# Nanobody variants against the adapter protein ClpS

The target is the bacterial ATP-dependent Clp protease adapter protein ClpS.

Target sequence: MSSCTSCEVKDQTNTAQLPEWGKRYKVILLNDDVTTMDFVVMILLDVFLKSFDDAVELMFQIHYEGMGIAGVYVKEIAEAKQEQVRQLAAAAGFPLRCTLMQE

Starting nanobody, numbered sequentially along the chain: EVQLVESGGGLVQAGGSLRLSCAASGFTSNNNIMYWYRQAPGKEREWVAAITSNGGTYYADSVKGRFTISRDNSKNTVYLQMNSLKPEDTAVYYCNVLTLDADGHFVSYWGQGTQVTVSS

Folding the sequences together gives this model.
Amino acid sequence: MSSCTSCEVKDQTNTAQLPEWGKRYKVILLNDDVTTMDFVVMILLDVFLKSFDDAVELMFQIHYEGMGIAGVYVKEIAEAKQEQVRQLAAAAGFPLRCTLMQE
Amino acid sequence: EVQLVESGGGLVQAGGSLRLSCAASGFTSNNNIMYWYRQAPGKEREWVAAITSNGGTYYADSVKGRFTISRDNSKNTVYLQMNSLKPEDTAVYYCNVLTLDADGHFVSYWGQGTQVTVSS
């Protein structure tokens, strides 16, 4: 049984040198008419670890522009963030949508 | 441990004005954001206005130019000045605060709401 222990070194973020497993995905939050703004800020603070000011600014961007990029991560981490948002939104009773888009 | 009490609602004729207050009791930190929401009968709750702890203000398109949110930190109170009221503004208005609690976690609090009725 093998697991990938070769993590990308930090100096390998140049796109021309990225291997398939180093490709990054945008985690995108979509606006809706039910999810309250306080919940979106709390998601940005707790899941995406934004500063308070950045979380508030991004929440308003999502509201006015319809969507916002909450973070950019390698595939496995982006998928984990998406699932965490889905679980928190479902527990709170909100239809907040979170999608992934390859960078 | 934060309690929010809205007041200032009532019946007013179209074109009139009302000033809503939201008094917060208990501890609020310097890092907070306060919102006004409203809910008309049979509709989803909708955001109206917000004010950040550093004084930034934000408004829904439907109320821009007519409503003004402000805060008085000495009274721990947020206000919504509503001018040029329309029948479409008829709703229960709710205050909402997102703030740090004593344990350093962000927590959201909601008030009970105050009725605003705008007659034509």
């Amino acid at each position: 049984m093998s697991s990938c222990t070769s993590c990308e070194v930090k100096d390998q973020t140049n796109t021309a040198q990225l291997p398939e497993w180093g490709k990054r995905y945008k985690v995108i939050l979509l606006n809706d008419d039910v999810t309250t703004m306080d919940f979106v800020v709390m998601i940005l603070l707790d899941v995406f670890l934004k500063s308070f000011d950045d979380a508030v600014e991004l929440m308003f961007q999502i509201h006015y522009e319809g969507m916002g990029i909450a973070g950019v991560y390698v595939k496995e981490i982006a998928e984990a963030k998406q699932e965490q948002v889905r679980q928190l939104a479902a527990a709170a009773g909100f239809p907040l949508r979170c999608t992934l888009m390859q960078e | 441990e934060v309690q929010l009490v809205e007041s200032g609602g009532g019946l007013v004729q179209a074109g009139g004005s009302l000033r809503l207050s939201c008094a917060a009791s208990g501890f609020t930190s310097n890092n907070n954001i306060m919102y006004w929401y409203r809910q008309a009968p049979g509709k989803e709750r909708e955001w109206v206005a917000a004010i950040t702890s550093n004084g930034g203000t934000y408004y829904a398109d439907s109320v821009k130019g007519r409503f003004t949110i402000s805060r008085d930190n000495s009274k721990n109170t947020v206000y919504l000045q509503m001018n040029s009221l329309k029948p479409e503004d008829t709703a229960v208005y709710y205050c909402n605060v997102l703030t740090l609690d004593a344990d350093g976690h962000f927590v959201s609090y909601w008030g009970q709401g105050t009725q605003v009725t705008v007659s034509s």

All structures and effects on binding described here come from prediction, and none from an experiment.

## The CDR loops around target Asp38 and Phe60

The first variant changes binder Tyr35 to Arg, Ala50 to Trp, Asn96 to His and Ser108 to Arg, and is disfavored by the calculation. Both arginines form salt bridges with target Asp38, replacing the packing of Tyr35 on target Met37 and Asp38 and the hydrogen bond from Ser108. Trp50 spreads from target Phe60 onto Met37, Val41, Val56 and Met59, while His96 makes no lasting contact. The pose shifts, and binder Ile33, Trp47 and Leu98 each lose a contact, so the added bulk may displace existing packing. The starting design remains the current lead.

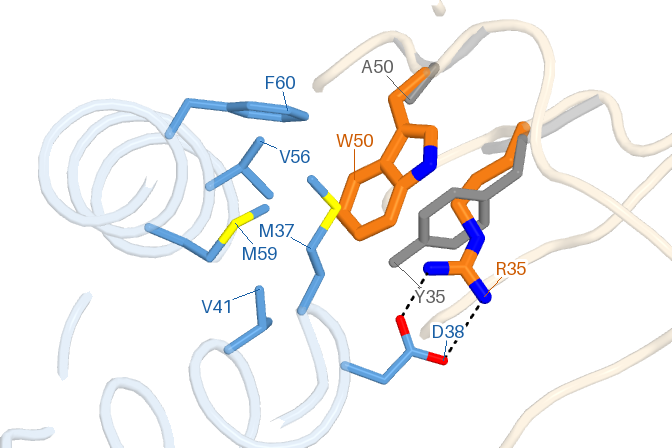
Ala50 to Trp and Tyr35 to Arg near target Met37, Asp38 and Phe60, with the old binder laid onto the new pose, old side chains gray, new ones orange and target residues blue. Each close-up shows one of several predicted models, with close polar atoms joined by dashes; the discussion ignores those that don't recur across predictions.

Combining Asn31 to Ser, Ile33 to Phe, Tyr58 to Trp and Leu98 to Ala puts the design far behind in the prediction. The model cannot place this binder with confidence. The original residues cover target Phe52 and Phe60 and, through Leu98, target Asp38, Val41 and Met42. Alanine is probably too short to fill that last space, but the four edits cannot be separated.

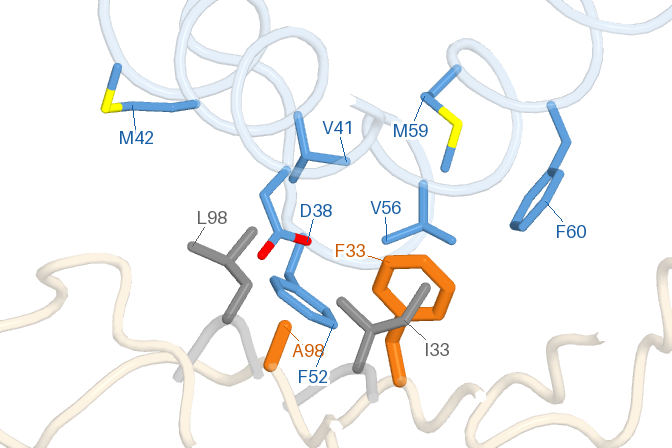
Ile33 to Phe and Leu98 to Ala, with target Asp38, Val41, Phe52 and Phe60.

With Ile33 to Thr, Tyr58 to Phe, Leu98 to Tyr and Ser108 to Leu, the binder is much less likely to bind, by the model. Again no reliable pose emerges. Threonine brings a polar group to a position facing target Phe52 and Phe60, and leucine cannot make the side-chain hydrogen bond that Ser108 offers target Asp38. Either could contribute, and the current lead is unchanged.

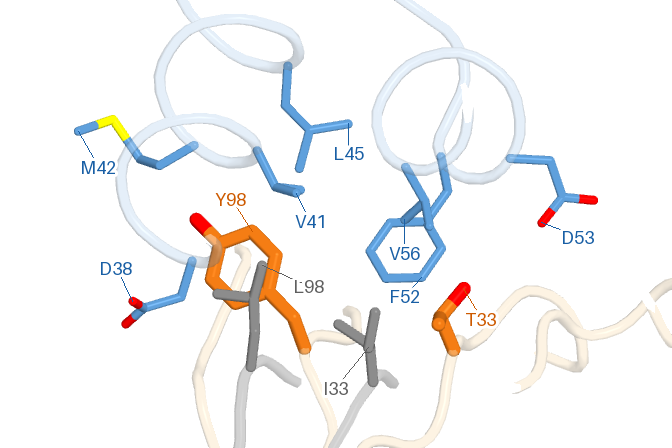
Leu98 to Tyr and Ile33 to Thr, with target Asp38, Val41, Phe52 and Val56.

## Binder positions 106 and 58

The single edit Phe106 to Ser, in CDR3, is strongly favored by the calculation, and this variant becomes the current lead. The phenyl ring rests on target Leu45 and Phe52, whereas serine only grazes target Met42 and Leu45. In CDR1, binder Ile33 gains packing on target Val56. Since less contact at position 106 gives a better result, the rigid ring may have kept the rest of the binder from settling against the target's helices.

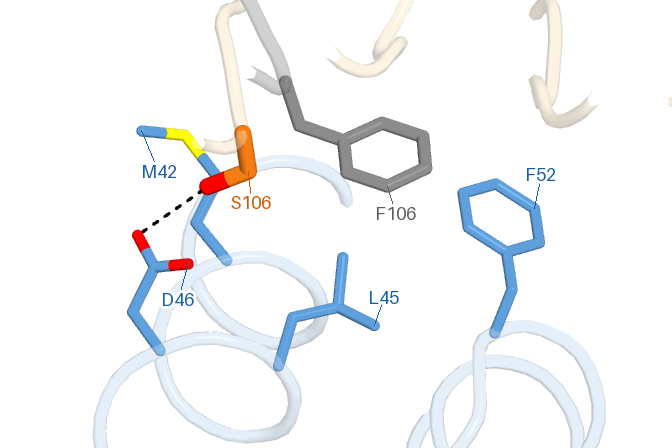
Phe106 to Ser beside target Met42, Leu45 and Phe52.

Tyr58 to Phe, alone in CDR2, comes out behind in the prediction and is not kept. Both rings lie against target Phe60, so the contacts do not explain the difference. The edit removes only a hydroxyl, which suggests that this group matters even without an identified hydrogen-bond partner.

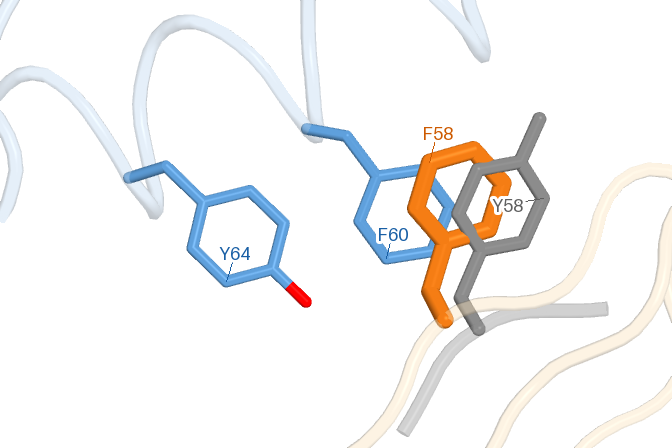
Tyr58 to Phe beside target Phe60 and Tyr64.

The next variant carries Ile33 to Phe, Tyr58 to Phe, Tyr59 to His and Ser108 to Ile, and the calculation disfavors it heavily. Phe33 extends its reach to target Met59, and Ile108 leans on target Asp38 and Met42. However, the hydrogen bonds from position 108 to target Asp38 and from position 59 to target Tyr64 disappear. Binder Tyr35 also leaves target Met37, and binder Trp47 leaves target His63. The extra nonpolar contact apparently fails to offset these losses and the Phe58 edit.

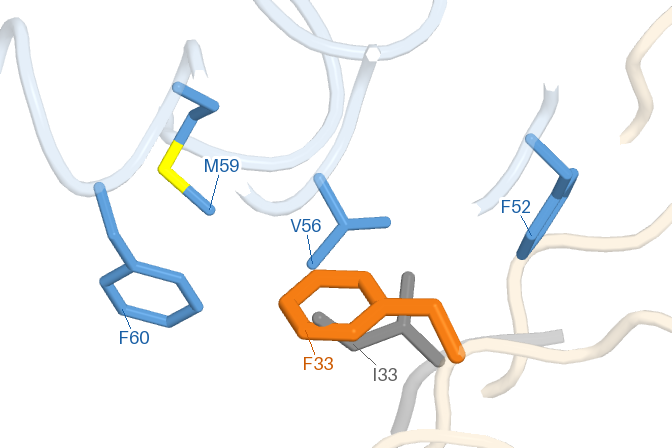
Ile33 to Phe among target Phe52, Val56, Met59 and Phe60.

Asn32 to Ser, Thr99 to Phe and Ser106 to Leu together come out ahead in the prediction, and all three pass into the current lead. Leu106 nestles against target Val41, Met42, Leu45 and Phe52, a nonpolar patch that serine hardly reached. Ser32 stays only loosely near target Phe52, and Phe99 has no stable contact. Binder Tyr58 gains packing on target Tyr64, while Ser108 loses its hydrogen bond to target Asp38. Leucine may fit the patch more readily than a flat ring, although its effect is not isolated.

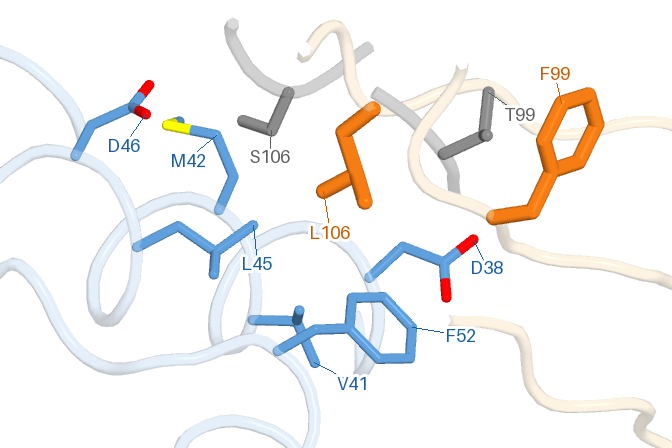
Ser106 to Leu and Thr99 to Phe, with target Val41, Met42, Leu45 and Phe52.

A variant with Tyr58 to Trp, Leu98 to Lys and Leu106 to Val is far less likely to bind, by the model. The binder adopts a different pose. Trp58 moves from target Phe60 and Tyr64 to Val41, Leu45 and Phe52, while both CDR3 residues leave target Val41 and end up near Phe60. Burying a charged lysine against a valine is costly, which may contribute to the rearrangement.

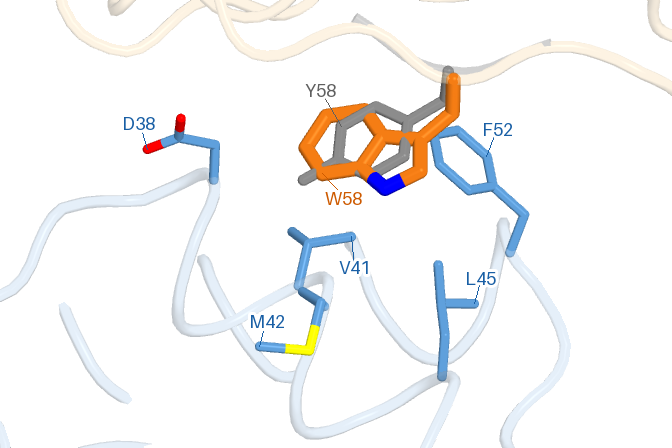
Tyr58 to Trp with target Val41, Leu45 and Phe52, the old binder laid onto the new pose.

## Contacts with target Asp38 and Tyr64

The calculation strongly disfavors the combination of Tyr35 to Phe, Ser53 to Thr and Leu98 to Gly. Phe35 keeps the packing on target Met37 and adds Met59, but lacks the hydroxyl that bonds to target Asp38. Glycine gives up the contact of Leu98 with target Asp38 and Val41, and Thr53 loses a faint contact with target Asp53. Binder Leu106 now reaches target Asp38, which seems a poor substitute for the two partners that this residue loses.

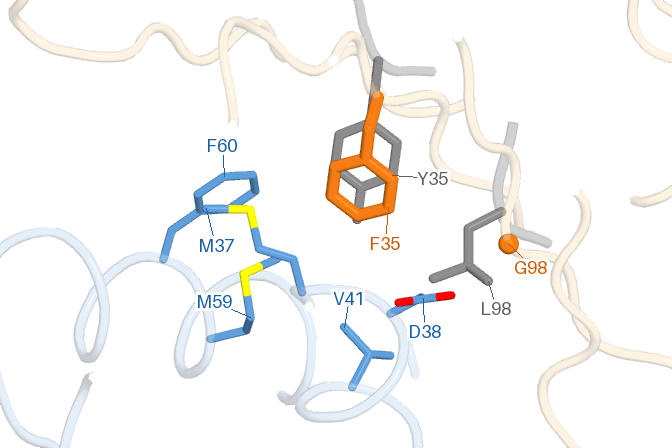
Tyr35 to Phe and Leu98 to Gly, with target Met37, Asp38, Val41 and Met59.

Asn54 to Thr, Leu98 to Gly and Ser108 to Lys, made together, also fall far behind in the prediction. No dependable complex is modelled. The edits remove the asparagine that hydrogen-bonds to target Asp53 and the leucine that covers target Val41. Lys108 could in principle pair with target Asp38, but its charge does not rescue the variant.

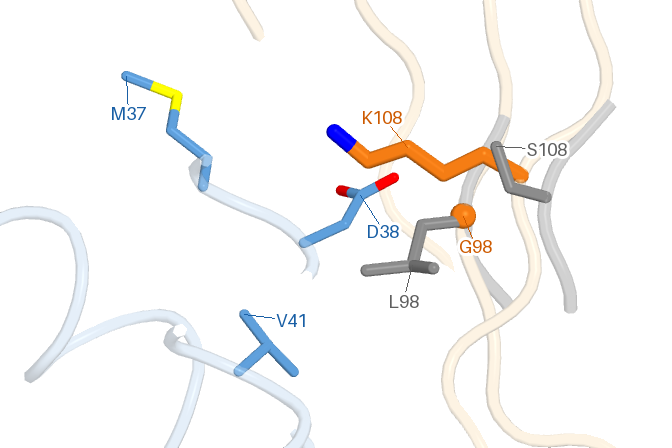
Leu98 to Gly and Ser108 to Lys near target Met37, Asp38 and Val41, with the variant laid onto the earlier design's pose.

By the model, binding is much less likely after Tyr35 to Gly, Tyr59 to Glu and Asn96 to Gln. The binder's placement is too uncertain to assign contacts. In the current lead, Asn96 only brushes target Asp38, and position 59 meets target Tyr64 through a backbone hydrogen bond. Losing the whole Tyr35 side chain, with its packing on target Met37 and its bond to Asp38, is a plausible main cause.

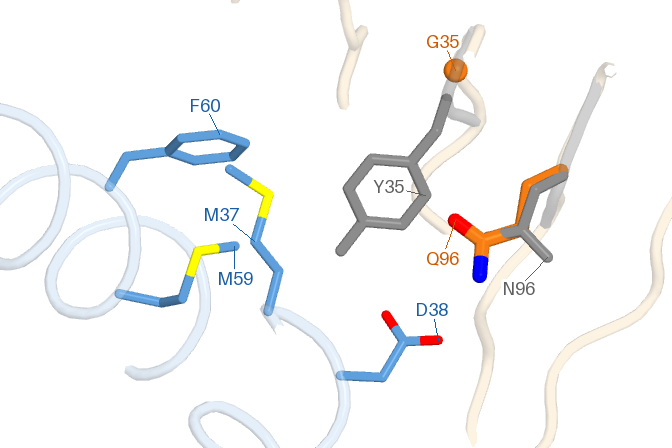
Tyr35 to Gly and Asn96 to Gln near target Met37, Asp38 and Phe60, with the variant laid onto the earlier design's pose.

Another variant joins Tyr35 to Val, Tyr59 to Trp and Leu106 to Tyr, and trails by a wide margin in the prediction. It docks in a different pose. Tyr106 abandons the patch around target Leu45 for target Met37, Met59, Phe60, His63 and Tyr64, making a backbone hydrogen bond with the last. Val35 moves to target Phe52, and Trp59 loses touch with the target. Extensive contact by one residue does not appear to make up for the lost arrangement, and the current lead stands.

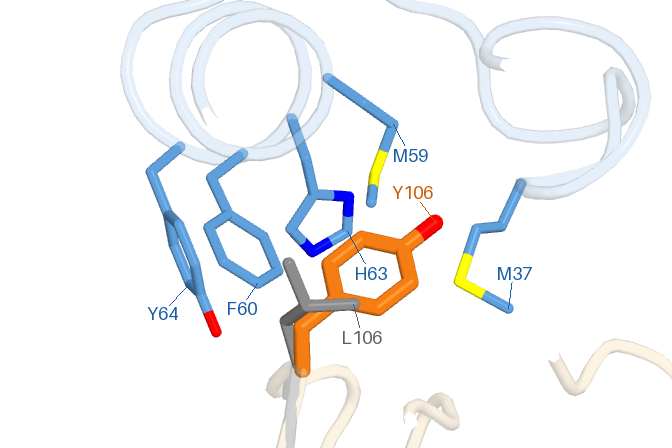
Leu106 to Tyr with target Met37, Phe60, His63 and Tyr64, the old binder laid onto the new pose.

## The region of target Phe52, Asp53 and Glu57

The set Ile33 to Val, Asn54 to Lys, Gly56 to Lys and Leu100 to Gln is favored by the calculation and gives a new current lead. Lys54 replaces a hydrogen bond to target Asp53 with packing and a salt bridge. Lys56 forms a salt bridge with target Glu57, where glycine made no lasting contact. Gln100 rests on target Phe52 as leucine did, while Val33 loses target Phe60 and only skims Phe52 and Val56. Charge pairing by CDR2 is the likeliest source of the gain, though neither lysine is tested alone.

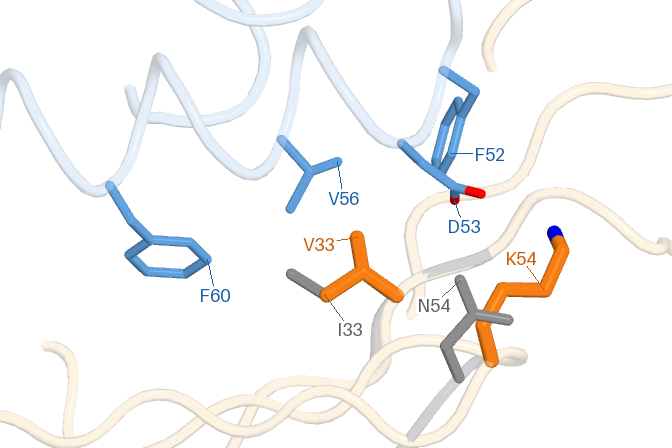
Ile33 to Val and Asn54 to Lys, with target Phe52, Asp53, Val56 and Phe60.

Asn31 to Met, Ser32 to Phe and Leu98 to Gly leave the design behind the current lead in the prediction. Met31 shifts from target Phe52 to Asp53, and Phe32 adds little despite its size. Gly98 vacates target Asp38 and Val41. Binder Leu106 picks up target Asp38 but lets go of Leu45 and Phe52, and binder Tyr35 loses its hydrogen bond. This pattern suggests that Leu98 helps hold its neighbors in place.

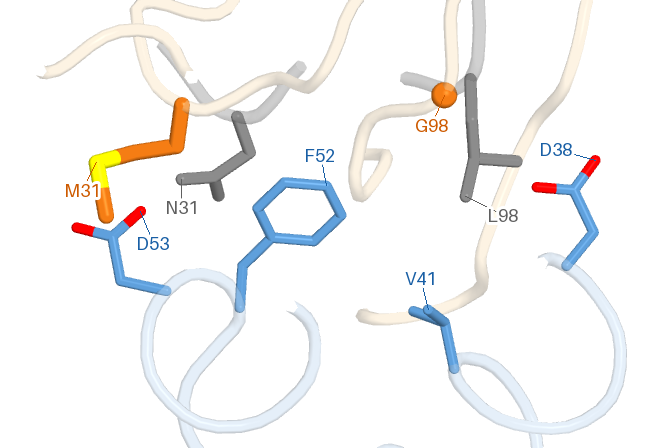
Leu98 to Gly and Asn31 to Met, with target Asp38, Val41, Phe52 and Asp53.

The variant with Tyr58 to Arg, Leu98 to Ile and Leu106 to Phe is sharply disfavored by the calculation. Arg58 gains a salt bridge to target Glu57 and stays on Phe60, but gives up Tyr64. Ile98 keeps leucine's contacts. Phe106 touches target Leu45 and Phe52 without reaching Val41 or Met42, and binder Tyr35 loses its bond to target Asp38. The result agrees with the earlier sign that a ring fits poorly at position 106, although the other edits may share the cost.

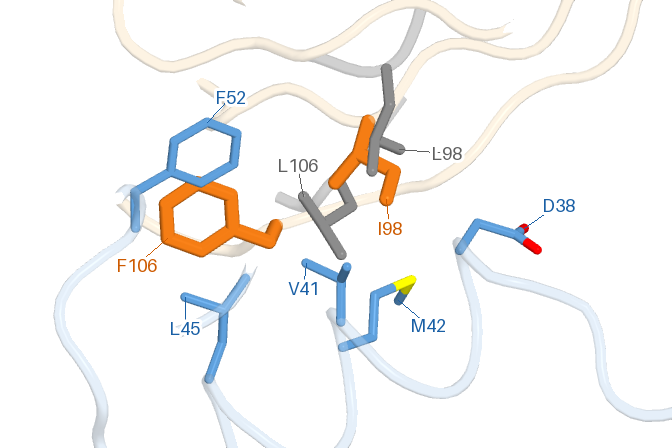
Leu106 to Phe and Leu98 to Ile, with target Val41, Met42, Leu45 and Phe52.

When Ala50 to Trp, Lys56 to Asn and Leu98 to Asn are combined, the model finds binding far less likely. It settles on no trustworthy pose. Asn56 cannot form the salt bridge with target Glu57, Asn98 puts a polar amide where leucine met target Val41, and Trp50 may crowd target Phe60. None of these edits is kept.

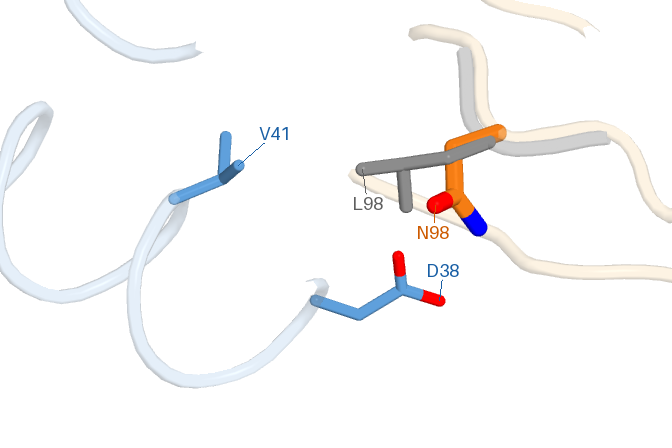
Leu98 to Asn near target Asp38 and Val41, with the variant laid onto the earlier design's pose.

## The loop periphery and target Asp38

Thr28 to Ser comes out about level in the prediction. Neither residue at this CDR1 position holds a contact with the target, so losing a methyl group probably matters little. Binder Val33 sits more firmly on target Phe52, without a clear benefit, and the current lead keeps Thr28.

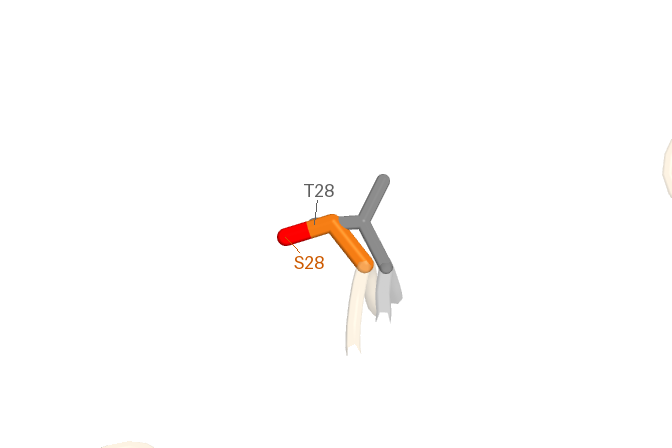
Thr28 to Ser, with no target residue close enough to be drawn.

The calculation neither favors nor disfavors Asp103 to Val. This CDR3 position makes no stable contact with the target before or after the edit, which may explain why exchanging a charge for a nonpolar group has so little effect. Asp103 is retained.

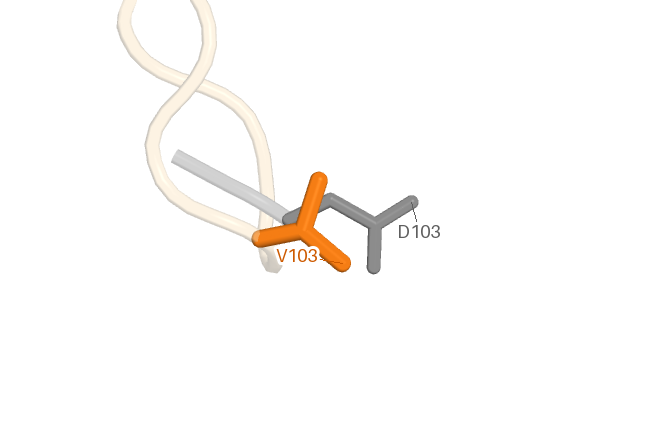
Asp103 to Val, with no target residue near enough to be shown.

Tyr35 to Arg, Tyr59 to Leu, Leu98 to Phe and Ser108 to Tyr together put the variant far behind in the prediction. Arg35 forms a salt bridge with target Asp38 but loses tyrosine's packing on target Met37 and Phe60. Tyr108 leans on target Asp38 without serine's hydrogen bond, which is present again in the current lead. Leu59 preserves the backbone bond to target Tyr64, and Phe98 adds contact with target Phe52. Position 35 seems to need ring packing as well as a polar bond, though other edits confound the comparison.

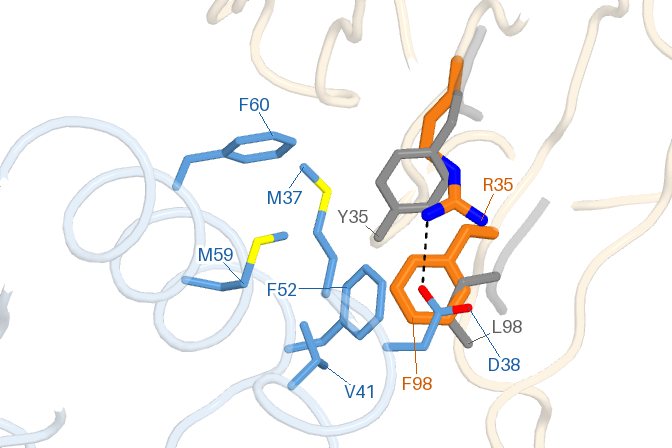
Leu98 to Phe and Tyr35 to Arg, with target Met37, Asp38, Val41, Phe52 and Phe60.

## The complete interface

The best design overall is the current lead, which comes out far ahead of the start and has a confidently predicted interface. It carries Asn32 to Ser, Ile33 to Val, Asn54 to Lys, Gly56 to Lys, Thr99 to Phe, Leu100 to Gln and, by way of serine, Phe106 to Leu.

Final sequence: EVQLVESGGGLVQAGGSLRLSCAASGFTSNNSVMYWYRQAPGKEREWVAAITSKGKTYYADSVKGRFTISRDNSKNTVYLQMNSLKPEDTAVYYCNVLFQDADGHLVSYWGQGTQVTVSS

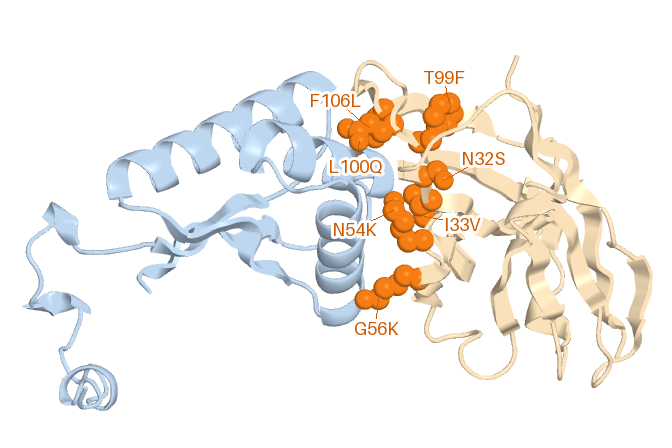
The final complex, with the target pale blue, the binder pale orange and side chains that differ from the start as orange spheres.

## What ClpS wants from a binder

The predictions favor aliphatic side chains on the patch formed by target Val41, Met42, Leu45 and Phe52. Binder Leu106 covers it, with Leu98 alongside on target Asp38 and Val41, and binder Asn31 and Gln100 also rest on target Phe52. Phenylalanine at 106 is best avoided, since even serine does far better in the prediction. Every variant that replaces Leu98 falls behind, although each carries other edits.

Around target Met37, Phe60, His63 and Tyr64, the favored design uses aromatic residues: binder Tyr35, framework Trp47 and Tyr58, with a small Ala50 nearby and a backbone hydrogen bond at Tyr59. Tyrosine is preferred to phenylalanine at 58, and both variants with tryptophan at 50 are disfavored.

The target's acidic residues appear to differ in their needs. Target Asp53 and Glu57 pair with binder Lys54 and Lys56, whereas target Asp38 is served by the hydroxyls of binder Tyr35 and Ser108. No variant that offers Asp38 a positive charge from those positions comes out ahead. Overall, the predictions favor adding charge pairs through CDR2 while preserving the central packing, and avoiding bulk or salt bridges that come at its expense.